Mutating a nanobody against a ThuA-like protein

The surface covered by this nanobody lay on a ThuA-like domain-containing protein from Actinomycetes. It combined a partly nonpolar helical patch, a short loop and a strand with backbone groups available for hydrogen bonding. None of these binders was made or assayed; all structures and binding effects were computed.

Target sequence: MTHTHPQTQSAVSSTSAPAPRLPRTALLHTASGYQLSALADPALTPHQIETVYLPDLEPGGLDAFDIVIVADREHPGLLARRAADIWAVAERGGVLVIFGENAAHEWVPGITWEARPTNFWWWRTGEDHGMRIRNLDDQVWPYFTKRAMIWHHHGIFQPPVGAIPLVTVEENGVEVGATTYIDRVSTPGEIFMTTMDPVFHHGAGFMPGATQLLCQTLRWAEDRAIARIASGQLAP

Starting nanobody: QVQLVESGGALVQPGGSLRLSCAASGFTSPPILARWYRQAPGKEREWVAGMSLLNGEPSYEDSVKGRFTISRDDARNTVYLQMNSLKPEDTAVYYCNVQSLHSYWGQGTQVTVSS

Modelled complex:
Amino acid sequence: MTHTHPQTQSAVSSTSAPAPRLPRTALLHTASGYQLSALADPALTPHQIETVYLPDLEPGGLDAFDIVIVADREHPGLLARRAADIWAVAERGGVLVIFGENAAHEWVPGITWEARPTNFWWWRTGEDHGMRIRNLDDQVWPYFTKRAMIWHHHGIFQPPVGAIPLVTVEENGVEVGATTYIDRVSTPGEIFMTTMDPVFHHGAGFMPGATQLLCQTLRWAEDRAIARIASGQLAP
Amino acid sequence: QVQLVESGGALVQPGGSLRLSCAASGFTSPPILARWYRQAPGKEREWVAGMSLLNGEPSYEDSVKGRFTISRDDARNTVYLQMNSLKPEDTAVYYCNVQSLHSYWGQGTQVTVSS
Repeated sequence: MTHTHPQTQSAVSSTSAPAPRLPRTALLHTASGYQLSALADPALTPHQIETVYLPDLEPGGLDAFDIVIVADREHPGLLARRAADIWAVAERGGVLVIFGENAAHEWVPGITWEARPTNFWWWRTGEDHGMRIRNLDDQVWPYFTKRAMIWHHHGIFQPPVGAIPLVTVEENGVEVGATTYIDRVSTPGEIFMTTMDPVFHHGAGFMPGATQLLCQTLRWAEDRAIARIASGQLAP
Repeated sequence: QVQLVESGGALVQPGGSLRLSCAASGFTSPPILARWYRQAPGKEREWVAGMSLLNGEPSYEDSVKGRFTISRDDARNTVYLQMNSLKPEDTAVYYCNVQSLHSYWGQGTQVTVSS
């Protein structure tokens, strides 16, 4: 308390506001070799990630977390069994991240998913992959690079009405869906949904786009949760 | 019942050294990542150092690079933080965090650097 201030401003004390609490982050995983390899990477140590082994998750076991990240390539039946707990983080104003290859359309309300042939070779052939960056004025974009958001995908979502597509797919001049979107309308919280599987590709070996997506998502989610705690959108 | 027990916190003079220990017991799956955090009075908890327990690769917060070293002894299931050239701003409760299938926290150990 080194600040000098005028006495005339208000009846409110000039004491500093308490620092907002730090958000807690759960990363749900099924202990595949690639998931464990990715989670053990020291590049992740600055992020306050708490691992939660999905088969051990009990009802209410996510209640203390402000951020829930569903790692890619989980077992859909295990996700469905705990879908209410996973969704509840967003219902209480938190941040929910769902990575791809999770059959999310089977356990997330209000979306559909359609398989598409995966184009692994567009960067080599020079063909139009059809992916389009959208809504560049959204607050999410300072956290993400094009390299993180544009690589291969296995399908597309039809996002919930009012969700904000970040990457859409165009086929023959027609937008057919999204690979990545932000949903701020289905719950009081924020839901980052993508068809991409960065935990798998980060853990399987060096792939700069996948590594960028994983790390950039963590930084974005942490900052969003901090802001939501500070604004009262998450309990103090 | 996983337990993490930190020890080694003490009162030391500026420029001094301490070694903190985090003794782990009760793990049914191998730990994969260890971290040290610290929390000074009235401040947010902050990350200090971490280590992959799969390959031994460490990482450090900028203000402690060159002064602190994280290490491990697998035979004792213990992670260490060697703290050299201690400064008054290093005064905090130091917490161990260990990731396995789940993440676990120790109770903390007090480090006080005071002239």

Residues were numbered sequentially along each chain, without an antibody numbering scheme. The binder's CDR1 and CDR2 loops sat over target residues L39 to T45, while CDR3 ran beside the target strand from E50 to Y53.

1. The first step was H102R in CDR3. The histidine lay against the target's V52 and Y53, hydrogen-bonded to D56, and bonded to T51 through its backbone. Once it was replaced, the binder was predicted to grip far more loosely than the starting design, which was retained. No reliable pose emerged. Arginine may have been too long for this site.

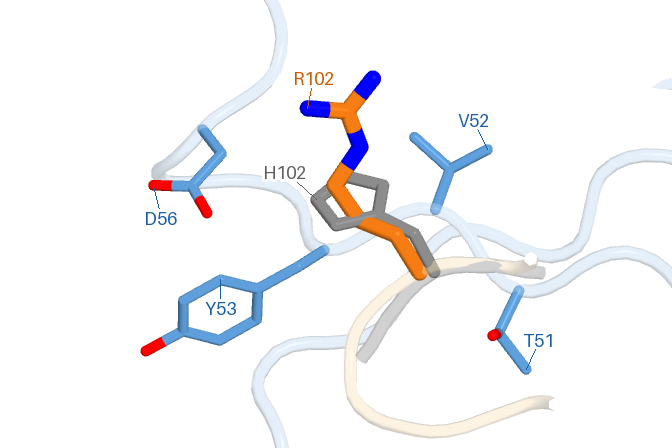
H102R beside target T51, V52, Y53 and D56, with the old side chain gray, the new one orange and target residues blue. These views use one predicted model apiece and draw its polar contacts as dashes; the text follows the consensus of the predictions, so the two can differ.

2. S103F replaced a CDR3 serine that touched target E50 and hydrogen-bonded to T51 through both backbone and side chain. It appeared to impair predicted binding severely and was dropped. The binder could not be placed with confidence, perhaps because a ring did not fit so near the strand.

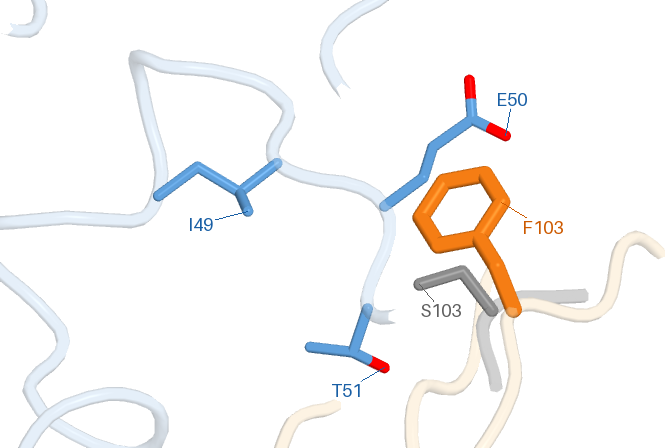
S103F beside target I49, E50 and T51.

3. L33Q changed a CDR1 leucine resting on target A40 and T45. With this mutation, the complex was expected to form more readily, giving a new best design so far. Glutamine kept both contacts and added hydrogen bonds to T45 and the backbone of L39, A40 and D41. Its amide probably satisfied polar groups that leucine could only cover, outweighing the bonds to T45 lost by binder W47 and S59.

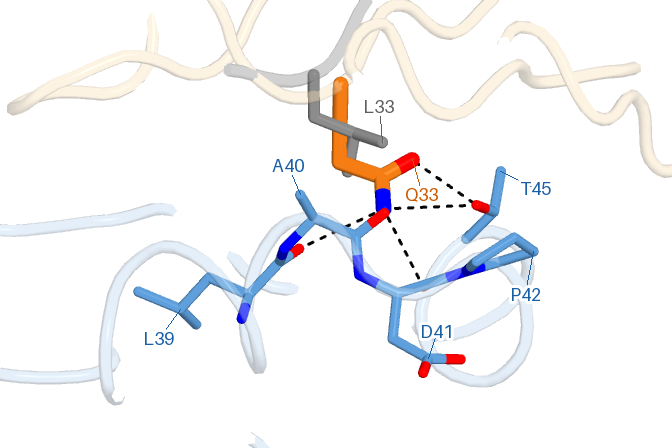
L33Q among target L39, A40, D41, P42 and T45.

4. Q99E put a charge on a CDR3 residue that hydrogen-bonded to target T51 and the backbone of I49. The modelled grip was then looser than that of the best design so far, so glutamine stayed. The binder adopted a different pose, with glutamate contacting target Y143 and forming a salt bridge with R224, near the like-charged D223. The original site may have disfavored a negative charge.

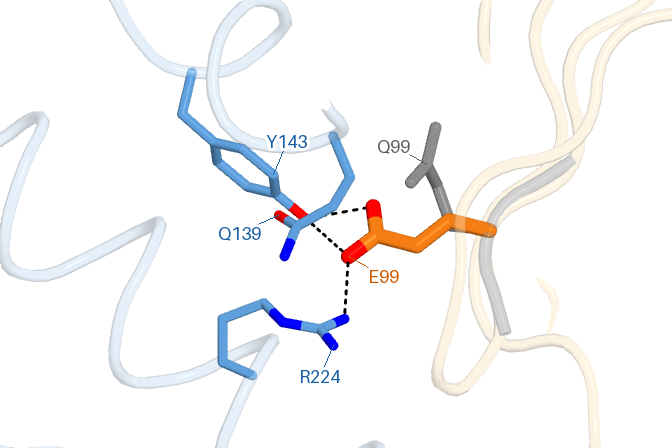
Q99E near target Q139, Y143 and R224, with the old binder laid onto the new pose.

5. E57K and H102N came together. In CDR2, E57 touched target P42, while H102 contacted target T51, Y53 and D56. The pair appeared to improve predicted binding, and both were carried forward. Lysine still touched P42, and asparagine hydrogen-bonded to D56 and, newly, the backbone of Y53. A compact amide plausibly suited the strand, although neither mutation could be credited separately.

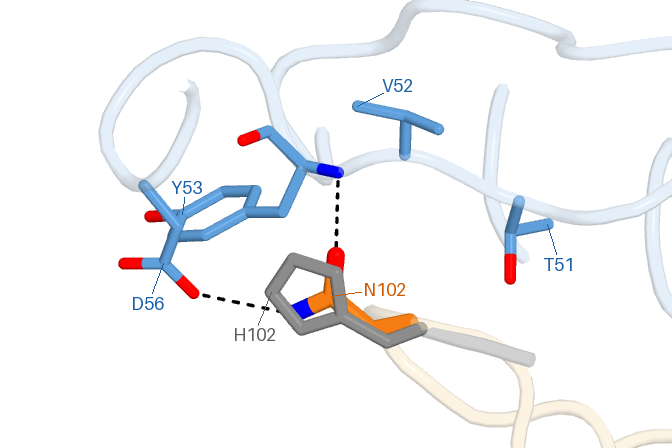
H102N beside target T51, V52, Y53 and D56.

6. I32P altered a CDR1 residue lying on target L39 and A40, and S59K a CDR2 residue that now only grazed target T45 and P46. With both, the complex was predicted to form far less readily, and neither was kept. There was no dependable pose to inspect. Proline might have distorted the loop, or lysine crowded the interface.

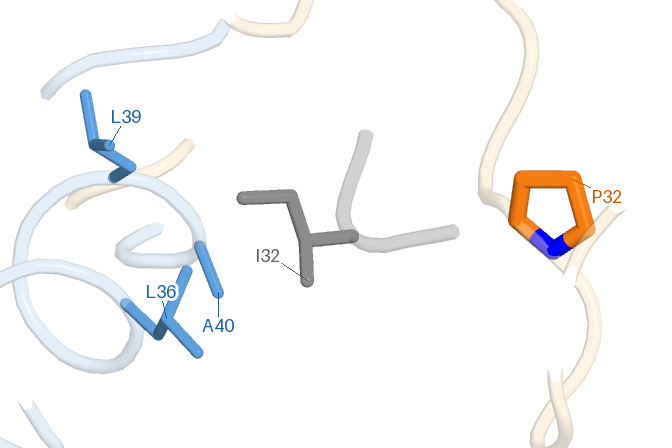
I32P near target L36, L39 and A40, with the variant laid onto the earlier design's pose.

7. N102Y removed the asparagine bonded to target D56 and the Y53 backbone. Once it was made, the binder was expected to hold on far more loosely, so asparagine remained. Tyrosine lay against V52 and Y53 but made neither bond, suggesting that a large ring was a poor substitute for a compact polar group.

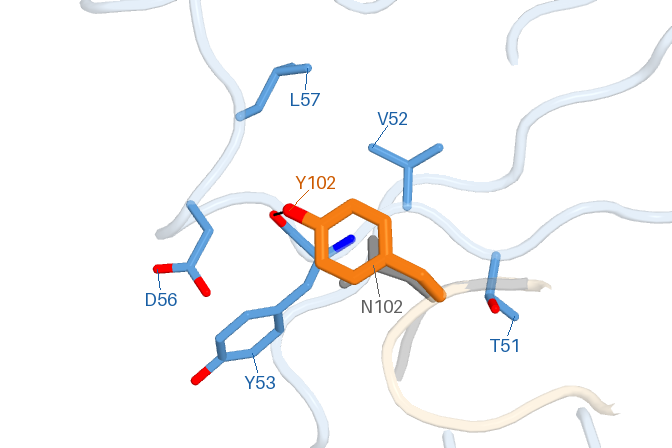
N102Y beside target T51, V52, Y53, D56 and L57.

8. S100F and S103L replaced two CDR3 serines hydrogen-bonded to target T51, the latter also touching E50. They appeared to weaken computed binding greatly and were discarded. The pose was uncertain. As in step 2, bulk at 103 may have obstructed backbone pairing, though S100F could also have contributed.

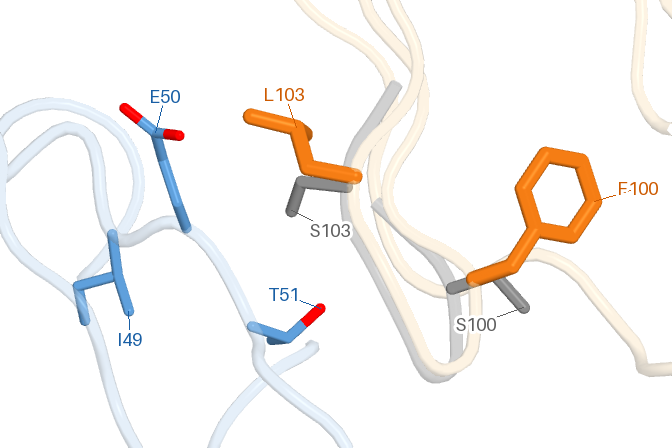
S103L and S100F near target I49, E50 and T51.

9. M51T changed a binder CDR2 residue that skimmed target T45, while N102S shortened the side chain bonded to target Y53 and D56. With this pair, the complex was predicted to form much less readily, and both were rejected. Threonine still only skimmed T45, and serine lost both bonds. Serine was probably too short, although an effect of M51T on the nanobody's fold could not be excluded.

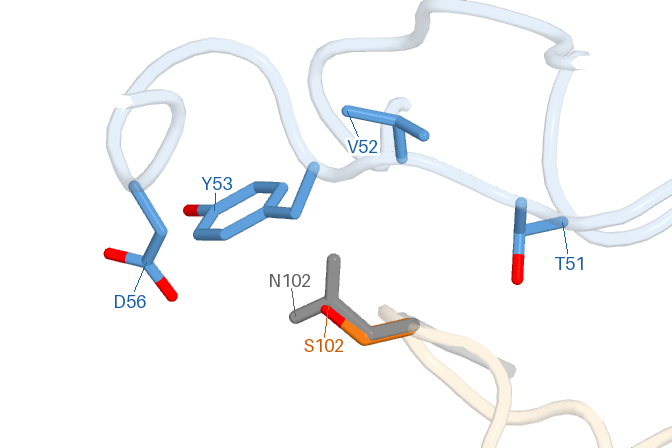
N102S beside target T51, V52, Y53 and D56.

10. L54V trimmed a CDR2 leucine touching target A40, and S103G removed the side chain beside target E50 and T51. Afterward, the binder was predicted to grip about as tightly as the best design so far, which stayed unchanged. Valine still reached A40, whereas glycine lost the bonds to T51. New bonds from binder R35 and Y37 to target Q48 may have compensated, and small size at 103 seemed to matter more than the hydroxyl.

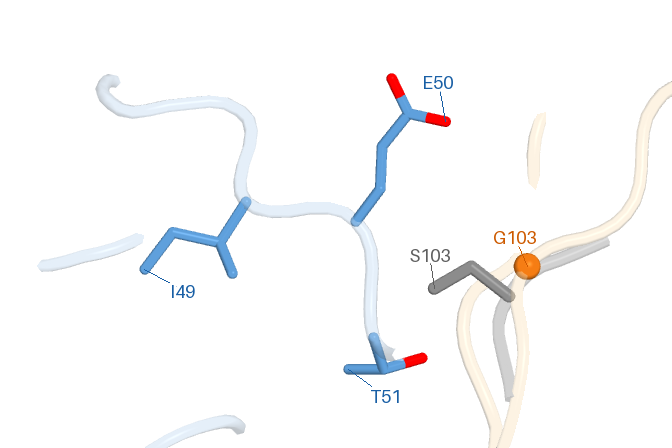
S103G beside target I49, E50 and T51.

11. L101S and N102W altered neighbors in CDR3. The leucine touched target H29 and Y53, with its backbone bonded to both and to T51; the asparagine bonded to Y53 and D56. The mutations appeared to impair modelled binding sharply and were dropped. Serine lost the backbone pairing with Y53, and tryptophan covered V52, Y53 and D56 without hydrogen bonds. Either loss could have loosened CDR3.

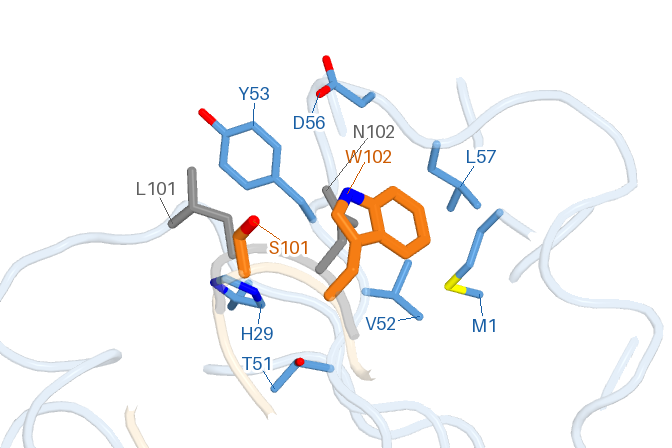
L101S and N102W near target H29, T51, V52, Y53 and D56.

12. Q99I replaced a glutamine that by now simply rested on target T51. With isoleucine, the complex was expected to form about as readily, and the mutation was not adopted. The T51 contact survived as the pose shifted, with binder R35 and Y37 gaining bonds to target Q48 and binder Q33 losing those to A40 and D41. The position seemed to tolerate a neutral substitute better than an acidic one.

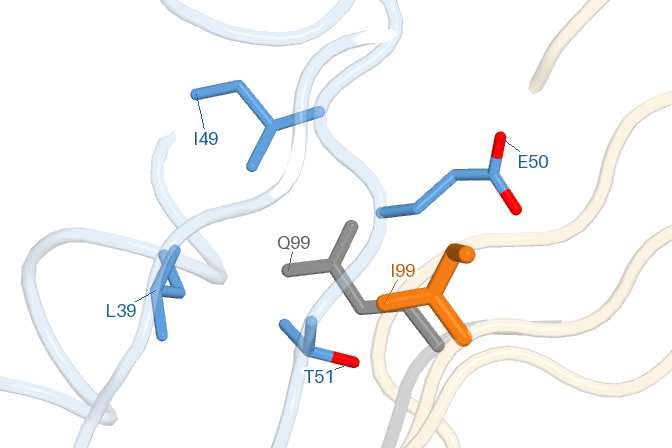
Q99I near target L39, I49, E50 and T51.

13. R35Y exchanged a CDR1 arginine that hydrogen-bonded to the target backbone at L44, T45 and H47. Once it was made, the binder was predicted to grip more tightly, becoming the best design so far. Tyrosine lay against T45 and Q48 and bonded to the backbone of I49, while CDR3 gained bonds to target E50 and T51. The ring probably fitted the target loop in a way that helped seat CDR3.

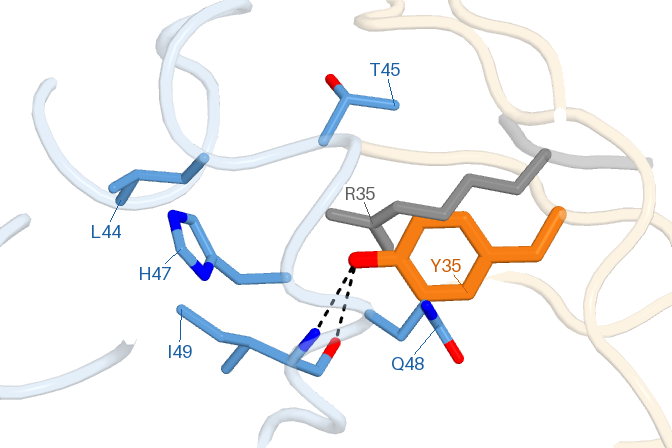
R35Y among target L44, T45, H47, Q48 and I49.

14. S52M replaced a CDR2 serine that bonded to the target's A40 backbone and touched P42, and N102F removed the amide bonded to target Y53 and D56. Together they appeared to damage predicted binding badly, and neither was retained. No trustworthy pose resulted. Both exchanged a small polar group for a larger nonpolar one, presumably sacrificing hydrogen bonds.

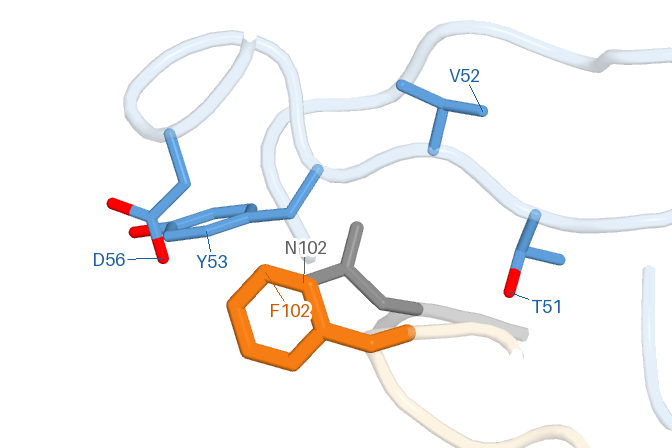
N102F beside target T51, V52, Y53 and D56.

15. I32W enlarged the residue on target L39 and A40, and S103N the one bonded to target E50 and T51. With both, the complex was predicted to form far less readily, so they were set aside. Tryptophan touched L36 and A40 but left L39, and asparagine still paired with T51 but lost the E50 bond. Binder Q33 and Y35 also changed backbone partners, suggesting that added bulk at either site disturbed the fit.

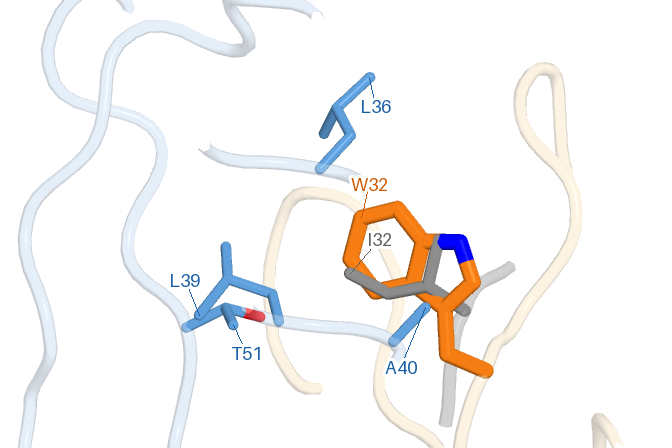
I32W near target L36, L39, A40 and T51.

16. S29F changed a CDR1 serine with no lasting target contact, and K57F the lysine on target P42. Once both were made, the binder was expected to grip more tightly than the best design so far, and they were carried forward. F29 reached target L36, and F57 lay on P42, joined by binder N55. Covering these nonpolar side chains probably helped, though each ring's share was unresolved.

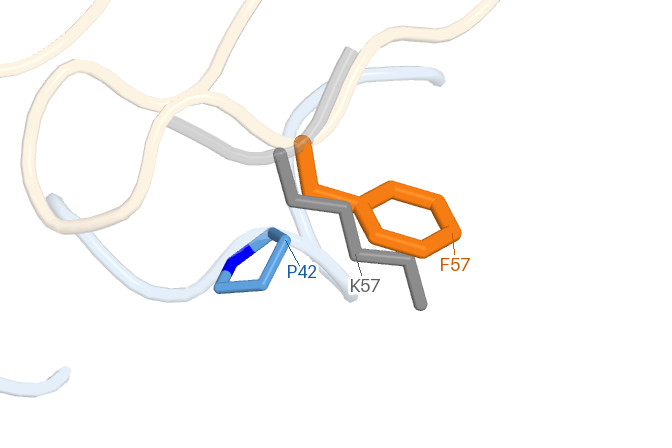
K57F beside target P42.

17. F29L altered the ring on target L36, while N102Y again replaced the asparagine bonded to target Y53 and D56. The pair appeared to impair predicted binding and was not kept. Leucine lost L36 and only brushed target A31. Tyrosine bonded to D56 this time, but not to the Y53 backbone. Either loss might have accounted for the decline.

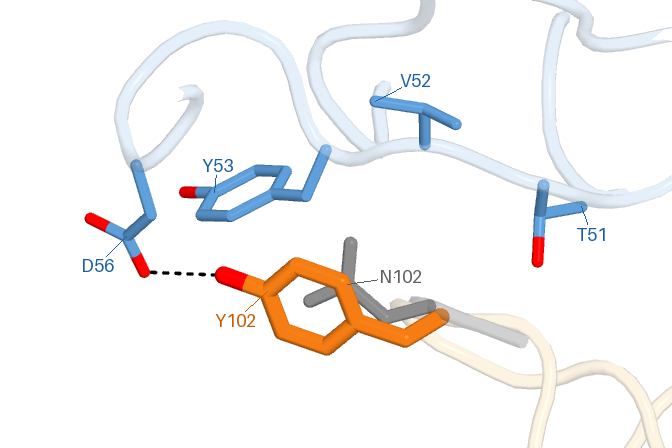
N102Y beside target T51, V52, Y53 and D56.

The best design overall came from step 16. It carried S29F, L33Q, R35Y, E57F and H102N, had a confidently modelled interface, and was predicted to bind far better than the starting nanobody.

Final sequence: QVQLVESGGALVQPGGSLRLSCAASGFTFPPIQAYWYRQAPGKEREWVAGMSLLNGFPSYEDSVKGRFTISRDDARNTVYLQMNSLKPEDTAVYYCNVQSLNSYWGQGTQVTVSS

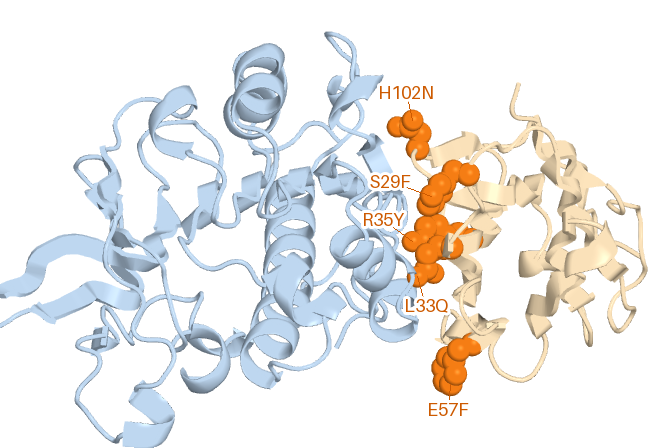
The whole final complex, with the target pale blue, the binder pale orange and side chains that differ from the start as orange spheres.

Overall, the predictions favored a binder that hydrogen-bonded to this target's exposed backbone. Binder positions 99 to 103 followed the target strand, best with a neutral residue at 99, a small one at 103 and a compact polar asparagine at 102 reaching both D56 and the Y53 backbone. The clearest individual gains were an amide at 33, facing the target backbone from L39 to D41, and tyrosine at 35, against target Q48 and I49. Around these, the favored design placed nonpolar side chains on nonpolar surface, with binder F29 on L36, I32 on L39 and A40, and F57 on P42, although that evidence came from paired mutations. The predictions argued against long or bulky residues at 102 and 103 and negative charge at 99, and less certainly against serine at 102 and proline or tryptophan at 32.